Q: The target is the acyl carrier protein from Allokutzneria: MADTQSVTDGVLDILEDVLEIPRADLEAHPTLRDHENWDSMGALEILSQVESRFGVQLDLREFNAAKTVDELSAAVSAGID

The starting antibody Fv, numbered sequentially along each chain, is: VH: DVQLQESGPSLVKPSQTLSLTCSVTGDSESIHRLSWIRKFPGNRLEYMGYVKKTGKKNYNPSLKSRISITRDTSKNQYYLDLNSVTTEDTATYYCANNYFEYWGQGTLVTVSA VL: DIVLTQSPATLSVTPGNSVSLSCRASQSVRFYLHWYQQKSHESPRLLIKAASILESGIPSRFSGSGSGTDFTLSINSVETEDFGMYFCQQFQGNQYTFGGGTKLEIK

Folding the sequences together gives this model.
Amino acid sequence: MADTQSVTDGVLDILEDVLEIPRADLEAHPTLRDHENWDSMGALEILSQVESRFGVQLDLREFNAAKTVDELSAAVSAGID
Amino acid sequence: DVQLQESGPSLVKPSQTLSLTCSVTGDSESIHRLSWIRKFPGNRLEYMGYVKKTGKKNYNPSLKSRISITRDTSKNQYYLDLNSVTTEDTATYYCANNYFEYWGQGTLVTVSA
Amino acid sequence: DIVLTQSPATLSVTPGNSVSLSCRASQSVRFYLHWYQQKSHESPRLLIKAASILESGIPSRFSGSGSGTDFTLSINSVETEDFGMYFCQQFQGNQYTFGGGTKLEIK
Repeated sequence: MADTQSVTDGVLDILEDVLEIPRADLEAHPTLRDHENWDSMGALEILSQVESRFGVQLDLREFNAAKTVDELSAAVSAGID
Repeated sequence: DVQLQESGPSLVKPSQTLSLTCSVTGDSESIHRLSWIRKFPGNRLEYMGYVKKTGKKNYNPSLKSRISITRDTSKNQYYLDLNSVTTEDTATYYCANNYFEYWGQGTLVTVSA
Repeated sequence: DIVLTQSPATLSVTPGNSVSLSCRASQSVRFYLHWYQQKSHESPRLLIKAASILESGIPSRFSGSGSGTDFTLSINSVETEDFGMYFCQQFQGNQYTFGGGTKLEIK
């Protein structure tokens, strides 16, 4: 439970930093592609930073399948285990 | 569509500050960060740094002591300052959007006595 | 620091023939490897992202492959508009590095 929230917090930090979207907006509108700054190169940068921060390697298919902040966080948490 | 155009002096003397401007036209709201990259004689490319809409910056460590990248939100302009230049800083300087999808035309800056 | 080594430095080809350009990384970059083209007197443009994903608007004769440390850009049936410089580029650890480039020129 604490690990899940810690992963979600870290994912939100990365999303806010890379996309320059306020955390409150990401929390209110968790569908990633609905944000105007989302594009395929930005998504790759997010993936790279997520992998570095959490020491995981995510399948690009799994990453692309994650449509929300919670889905991305779940994929990251699964990769830690 | 977004358009990027570099401008500034083509000749700078050693020990001076190289100052360049990147002007953004068209869909300027699509820019959430602006990067500077340079191409040396011999075609080697070097990432220099970026500034984000929020003012947050990232600099290549090799340049960190000499570089400043800033933004004027009212003019849709971004600035590169590189201090204490030497002849090794002679290059074509480019600005590029977000994730290097679009690059400006580039401007050649020669550092010579 | 990750070093990207491109080979050959120069590649001469007759239009209509196919070529492959190599980019080798000093340590694994997984799939975070991108390819750029710069024609004479033009700005660089993105061709391929994440090793193999073709950028929108780039002709299908371009393709990319590889992962880890060894990457290839392939041009099937080179056209006269394809001559110029090709650079690989990687992003890991908030560092952007470029390869030294391959010049594709007419034979």

A: All structures and outcomes here are computed predictions, untested by experiment.

Q: What does changing light glutamine 92 to phenylalanine do? That CDR-L3 residue only grazes target Ser48.

A: Predicted binding is improved, and this becomes the parent sequence. The ring rests on target Ser52, and the backbone of light Phe91 gains a hydrogen bond to target Ser48. Although some contacts elsewhere lapse, covering more of this helix probably helps.

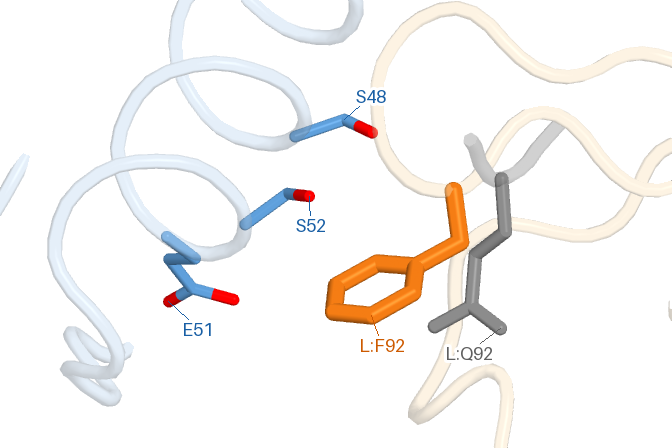
Light glutamine 92 to phenylalanine beside target Ser48, Glu51 and Ser52, with the old side chain gray, the new orange and the target blue. Only one of the repeated predictions is pictured each time, with dashes for its possible hydrogen bonds; only those that persist from model to model count as bonds in the text.

Q: And light phenylalanine 92 to tyrosine, at that contact with target Ser52?

A: Predicted binding is essentially unchanged, so phenylalanine stays. Tyrosine meets the same serine, its hydroxyl apparently adding little.

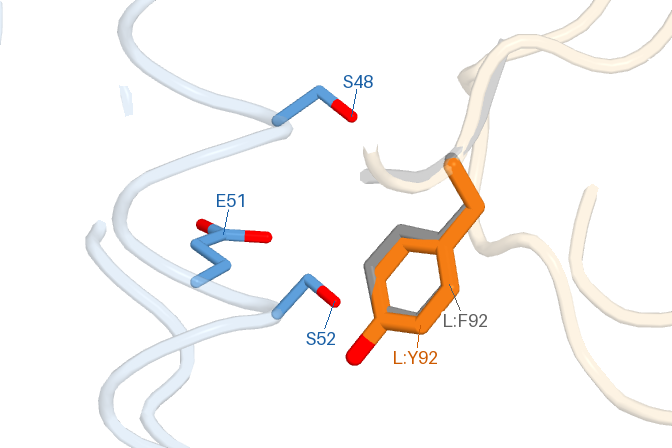
Light phenylalanine 92 to tyrosine, with target Ser48, Glu51 and Ser52.

Q: Take heavy tyrosine 99 to phenylalanine, light arginine 30 to methionine and light lysine 49 to tyrosine. The original residues respectively cover target Val18, Met41, Gly42 and Glu45, pair with target Glu51, and hydrogen-bond to target Ser40.

A: Computed binding goes down. Heavy Phe99 loses target Val18, light Met30 cannot form the salt bridge, and light Tyr49 trades the hydrogen bond for contact with target Leu44. Heavy Arg33 also releases target Glu45. Lost polar pairings may be responsible, but no change is isolated.

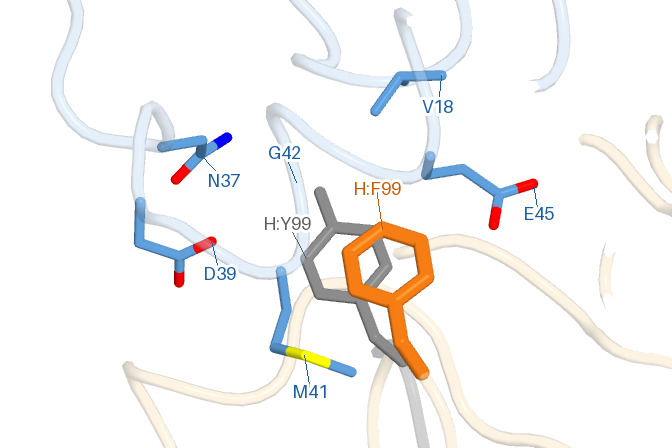
Heavy tyrosine 99 to phenylalanine, near target Val18, Met41, Gly42 and Glu45.

Q: What about heavy leucine 34 to valine, light arginine 30 to serine and light asparagine 94 to glycine? The leucine has no steady contact, the arginine pairs with target Glu51, and the asparagine brushes target Gln49.

A: Predicted binding is about unchanged, and the parent sequence stands. Heavy Val34 stays clear, while light Ser30 and Gly94 only skim the target. The arginine's salt bridge seems dispensable, unless the other changes compensate.

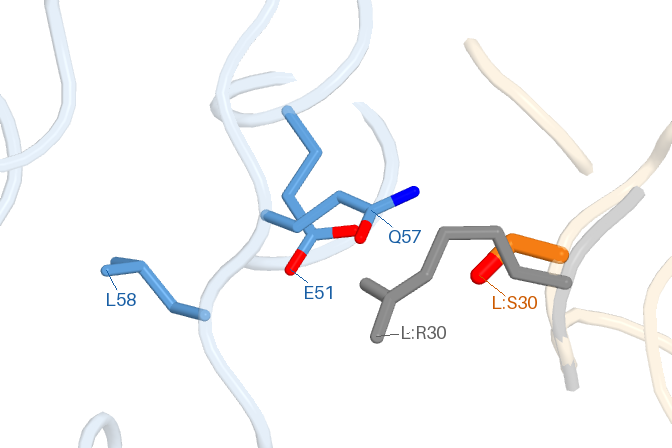
Light arginine 30 to serine, with target Glu51, Gln57 and Leu58.

Q: Light Phe31, in CDR-L1, lies against target Leu47. How does phenylalanine 31 to tryptophan fare?

A: Predicted binding is reduced. Tryptophan hardly reaches target Leu47 and Leu60, suggesting that the larger ring fits this hydrophobic patch poorly.

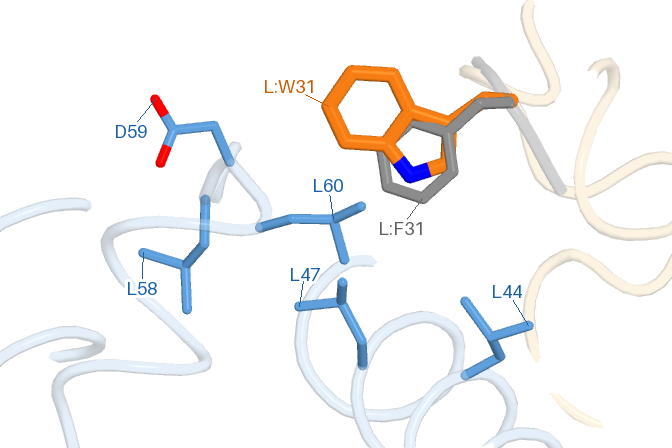
Light phenylalanine 31 to tryptophan, near target Leu44, Leu47 and Leu60.

Q: Consider heavy threonine 54 to proline, heavy glutamate 101 to aspartate and light tyrosine 32 to tryptophan. The threonine's backbone bonds to target Glu20, the glutamate touches target Met41 near Asp39, and the tyrosine covers target Leu47, Ser48 and Glu51, hydrogen-bonding to the last.

A: Computed binding goes down sharply. Heavy Pro54, lacking a backbone NH, loses its bond, and heavy Asp101 scarcely reaches target Met41. Light Trp32 keeps the tyrosine's contacts and adds target Leu44. The heavy-chain losses are plausible causes, though ring size could also matter.

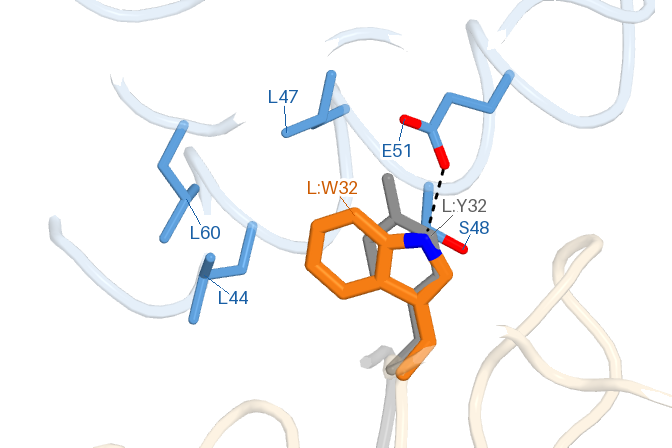
Light tyrosine 32 to tryptophan, with target Leu44, Leu47, Ser48 and Glu51.

Q: What of light tyrosine 32 to glutamine alone, replacing the ring on target Leu47, Ser48 and Glu51?

A: Predicted binding is reduced. Glutamine hydrogen-bonds to the backbone of target Leu44 but gives up the ring's packing, and light Phe91 loses its bond to target Ser48. A broad, flat side chain seems to suit this helix face better.

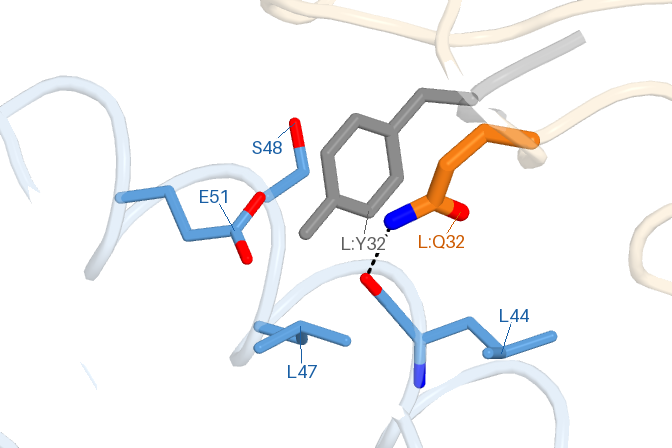
Light tyrosine 32 to glutamine, with target Leu44, Leu47, Ser48 and Glu51.

Q: Now heavy threonine 54 to asparagine, light lysine 49 to tryptophan and light glycine 93 to glutamate? The old residues hydrogen-bond to target Glu20, Ser40 and Ser48, respectively.

A: Computed binding goes down. Heavy Asn54 keeps its backbone bond. Light Trp49 lies on target Ser40 and Met41 without bonding, and light Glu93 loses the bond to target Ser48. Either loss could matter, as could adding negative charge beside an acidic protein.

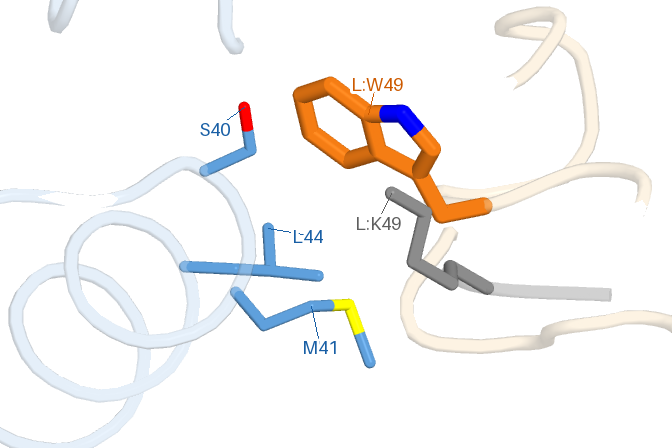
Light lysine 49 to tryptophan, with target Ser40, Met41 and Leu44.

Q: Light Ile53, in CDR-L2, has no lasting target contact. What does isoleucine 53 to glutamine do?

A: It leaves predicted binding practically unchanged and is not kept. Glutamine just brushes target Leu60, probably too peripherally to matter.

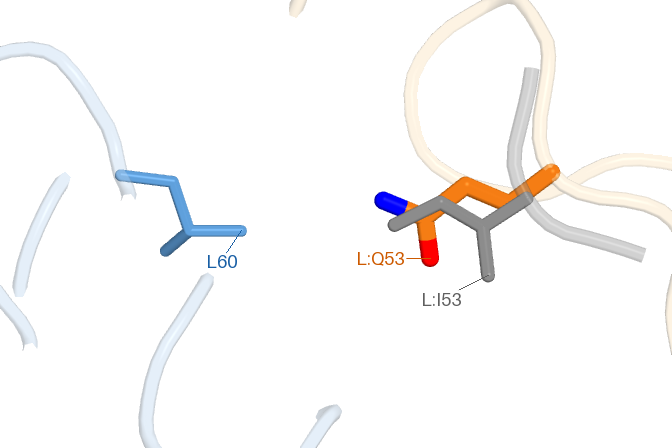
Light isoleucine 53 to glutamine, beside target Leu60.

Q: Take heavy glutamate 101 to aspartate, light tyrosine 32 to leucine and light phenylalanine 91 to methionine. The glutamate touches target Met41, while the rings together cover target Leu44, Leu47, Ser48 and Glu51.

A: Predicted binding is greatly reduced. Heavy Asp101 loses contact, and light Leu32 retains only target Ser48. Light Met91 touches target Leu44 and Glu45 and keeps its backbone bond. Thinner aromatic packing may hurt, but the aspartate also appeared in the earlier steep drop.

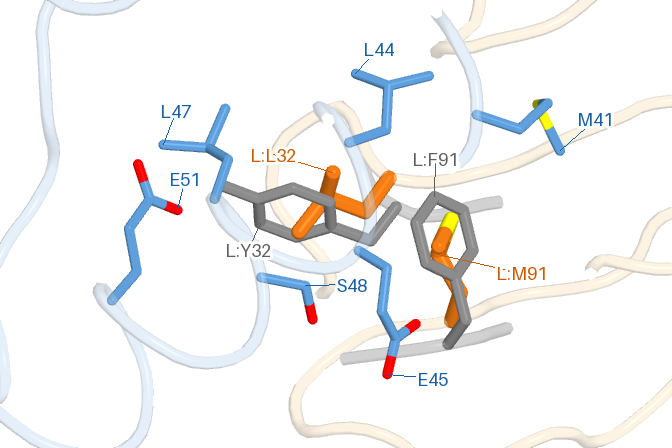
Light phenylalanine 91 to methionine and tyrosine 32 to leucine, near target Leu44, Leu47 and Ser48.

Q: And light arginine 30 to glutamine alone? Arginine pairs with target Glu51, touches Gln57 and bonds to the Leu58 backbone.

A: Computed binding goes down. Only the contact with target Gln57 survives. The arginine's polar contacts probably help, although their loss cannot be the whole explanation, since the serine variant held level.

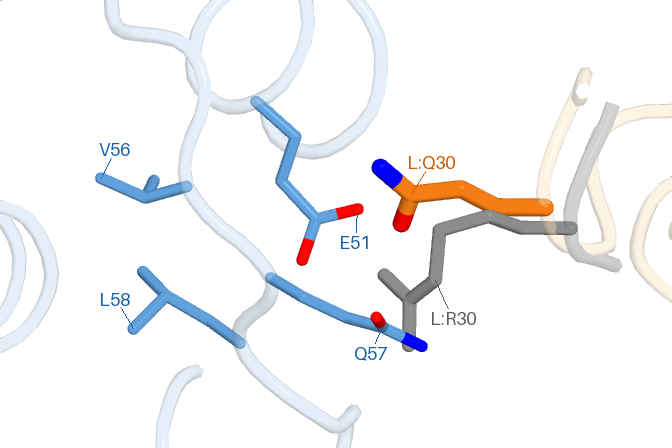
Light arginine 30 to glutamine, with target Glu51, Gln57 and Leu58.

Q: What about heavy tyrosine 50 to serine, heavy threonine 54 to glutamine and light lysine 49 to leucine? The tyrosine grazes target Asp17, and the others bond to target Glu20 and Ser40, respectively.

A: Predicted binding is roughly unchanged, so the parent sequence remains. Heavy Ser50 makes no contact, and heavy Gln54 adds a bond to the backbone of target Glu20. Light Leu49 keeps target Met41 but loses Ser40. Gains and losses may cancel.

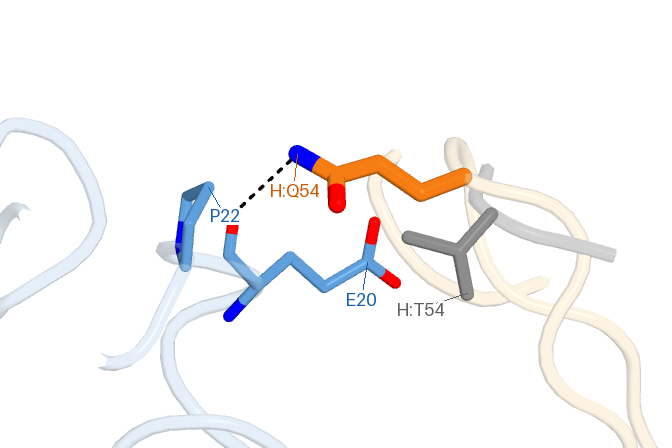
Heavy threonine 54 to glutamine, with target Glu20 and Pro22.

Q: Consider heavy tyrosine 50 to glycine, light arginine 30 to methionine and light phenylalanine 31 to tyrosine. These residues respectively brush target Asp17, pair with target Glu51 and rest on target Leu47.

A: Predicted binding is reduced. Heavy Gly50 touches nothing, light Met30 lacks the salt bridge, and light Tyr31 only skims target Leu47, Glu51 and Leu60. The loosened leucine contact echoes tryptophan at light 31, though any of these changes may contribute.

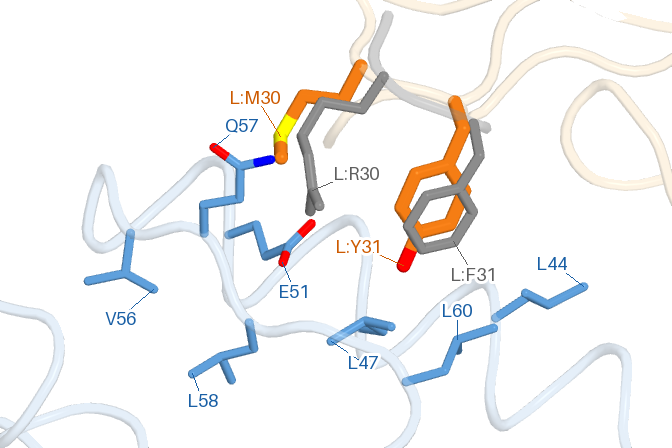
Light arginine 30 to methionine and phenylalanine 31 to tyrosine, near target Leu47, Glu51 and Leu60.

Q: What happens with heavy histidine 32 to arginine, lysine 52 to aspartate and tyrosine 99 to histidine? The histidine touches target Glu20, the lysine pairs with target Asp17, and the tyrosine covers target Val18, Met41, Gly42 and Glu45.

A: Computed binding goes up, making this the parent sequence. Heavy Arg32 forms a salt bridge with target Asp39 and bonds to the Asn37 backbone. Heavy His99 touches target Met41 and hydrogen-bonds to Glu45. These gains may outweigh placing heavy Asp52 near the like charges of target Asp17 and Glu20, but individual effects are unresolved.

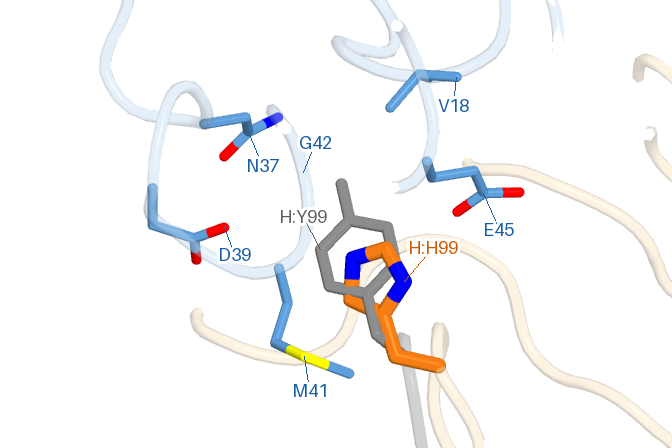
Heavy tyrosine 99 to histidine, near target Asp39, Met41 and Glu45.

Q: Take heavy tyrosine 50 to phenylalanine, light tyrosine 32 to arginine and light histidine 34 to phenylalanine. The heavy tyrosine now bonds to target Asp17, the light one covers target Leu47, Ser48 and Glu51, and the histidine touches target Met41.

A: Predicted binding is greatly reduced. No reliable complex emerges, so the new contacts are unknown. Disturbed packing against the target's helix is a possible cause.

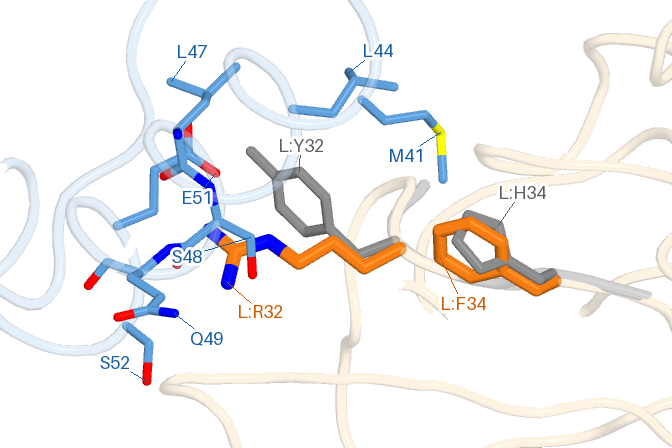
Light tyrosine 32 to arginine and histidine 34 to phenylalanine, overlaid on the parent's pose near target Met41, Leu47 and Glu51.

Q: How about heavy arginine 32 to leucine, arginine 33 to asparagine and threonine 54 to asparagine? The arginines pair with target Asp39 and Glu45, and the threonine grazes target Glu20.

A: Computed binding goes down. Heavy Leu32 merely brushes target Glu20, heavy Asn33 keeps only a backbone bond to it, and heavy Asn54 has no steady contact. Removing positive charge from CDR-H1 likely suits this acidic surface poorly.

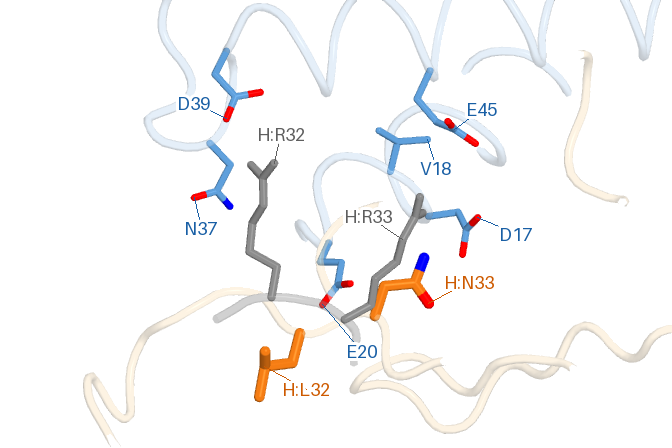
Heavy arginine 32 to leucine and arginine 33 to asparagine, near target Glu20, Asp39 and Glu45.

Q: And heavy serine 30 to threonine, heavy glutamate 101 to glutamine and light tyrosine 32 to phenylalanine? The serine lacks steady contact, the glutamate skims target Met41, and the tyrosine covers target Leu47, Ser48 and Glu51, bonding to the last.

A: Predicted binding is improved, and these changes join the parent sequence. Heavy Thr30 grazes target Glu36, heavy Gln101 settles against target Met41, and light Phe32 keeps the packing without the hydrogen bond. Heavy Asn98 now bonds to target Asp39, and heavy Arg33 switches from target Glu45 to Asp17. Removing a negative charge may help, though no change earns credit alone.

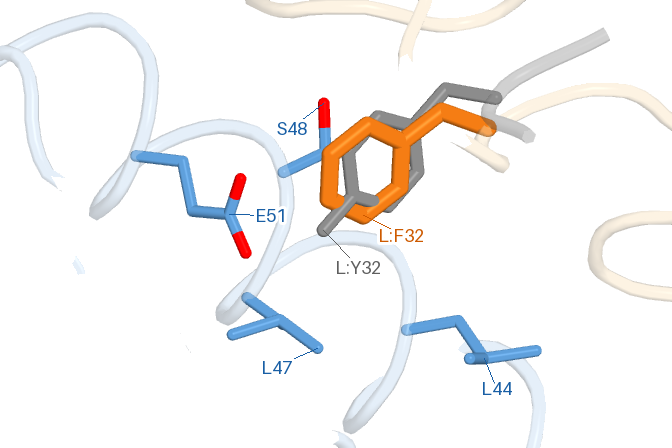
Light tyrosine 32 to phenylalanine, with target Leu44, Leu47, Ser48 and Glu51.

Q: What of light phenylalanine 32 to aspartate, histidine 34 to asparagine and phenylalanine 91 to serine? Together these rings cover target Met41, Leu44, Leu47, Ser48 and Glu51.

A: Computed binding goes down steeply, with no trustworthy pose from which to read contacts. Small polar residues presumably cannot replace the rings, and aspartate could repel target Glu51.

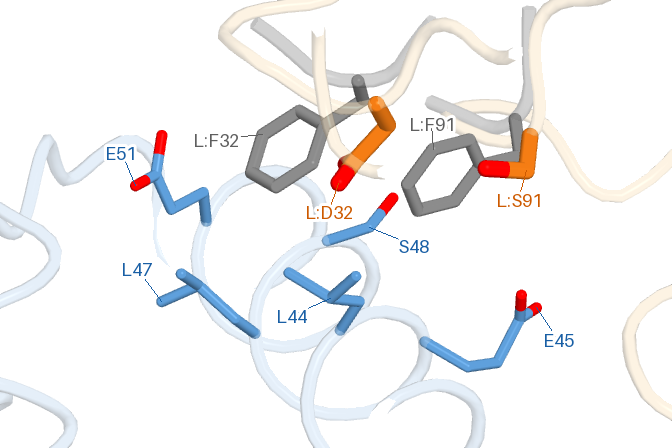
Light phenylalanine 32 to aspartate and phenylalanine 91 to serine, overlaid on the parent's pose near target Leu44, Ser48 and Glu51.

Q: Which design is best overall?

A: The one carrying heavy Thr30, Arg32, Asp52, His99 and Gln101 with light Phe32 and Phe92. Its predicted binding is greatly improved over the start, with a confidently modelled interface: VH: DVQLQESGPSLVKPSQTLSLTCSVTGDSETIRRLSWIRKFPGNRLEYMGYVDKTGKKNYNPSLKSRISITRDTSKNQYYLDLNSVTTEDTATYYCANNHFQYWGQGTLVTVSA VL: DIVLTQSPATLSVTPGNSVSLSCRASQSVRFFLHWYQQKSHESPRLLIKAASILESGIPSRFSGSGSGTDFTLSINSVETEDFGMYFCQQFFGNQYTFGGGTKLEIK

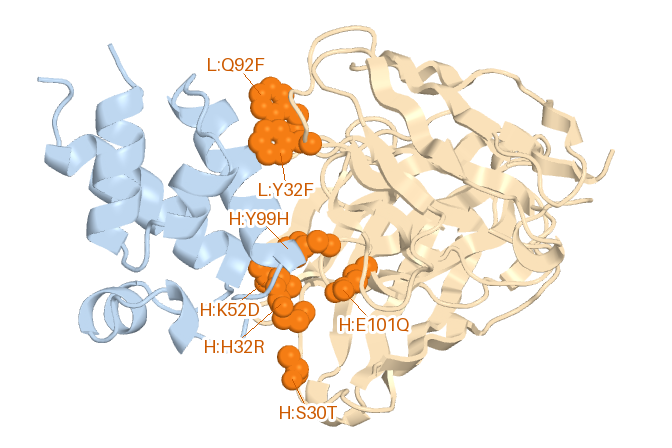
The final complex, target pale blue and binder pale orange, with changed side chains as orange spheres.

Q: What does this target want from a binder?

A: The predictions favor aromatic cover over its helical surface: phenylalanines at light 31, 32 and 91 against target Leu44, Leu47, Ser48 and Leu60, with phenylalanine or tyrosine at light 92 on target Ser52. Light His34 and heavy His99 and Gln101 flank target Met41, and light Gly93 offers its backbone to target Ser48.

Around this patch they mostly favor positive charge: heavy Arg32 at target Asp39, heavy Arg33 and Lys56 at target Asp17 and, less decisively, light Arg30 at target Glu51. Heavy Asp52 is an exception, never assessed alone.

They disfavor enlarging light Phe31 or removing the ring at light 32. On evidence from combined changes only, they also argue against bulky aromatics at light 49, aspartate at heavy 101 and stripping the CDR-H1 arginines.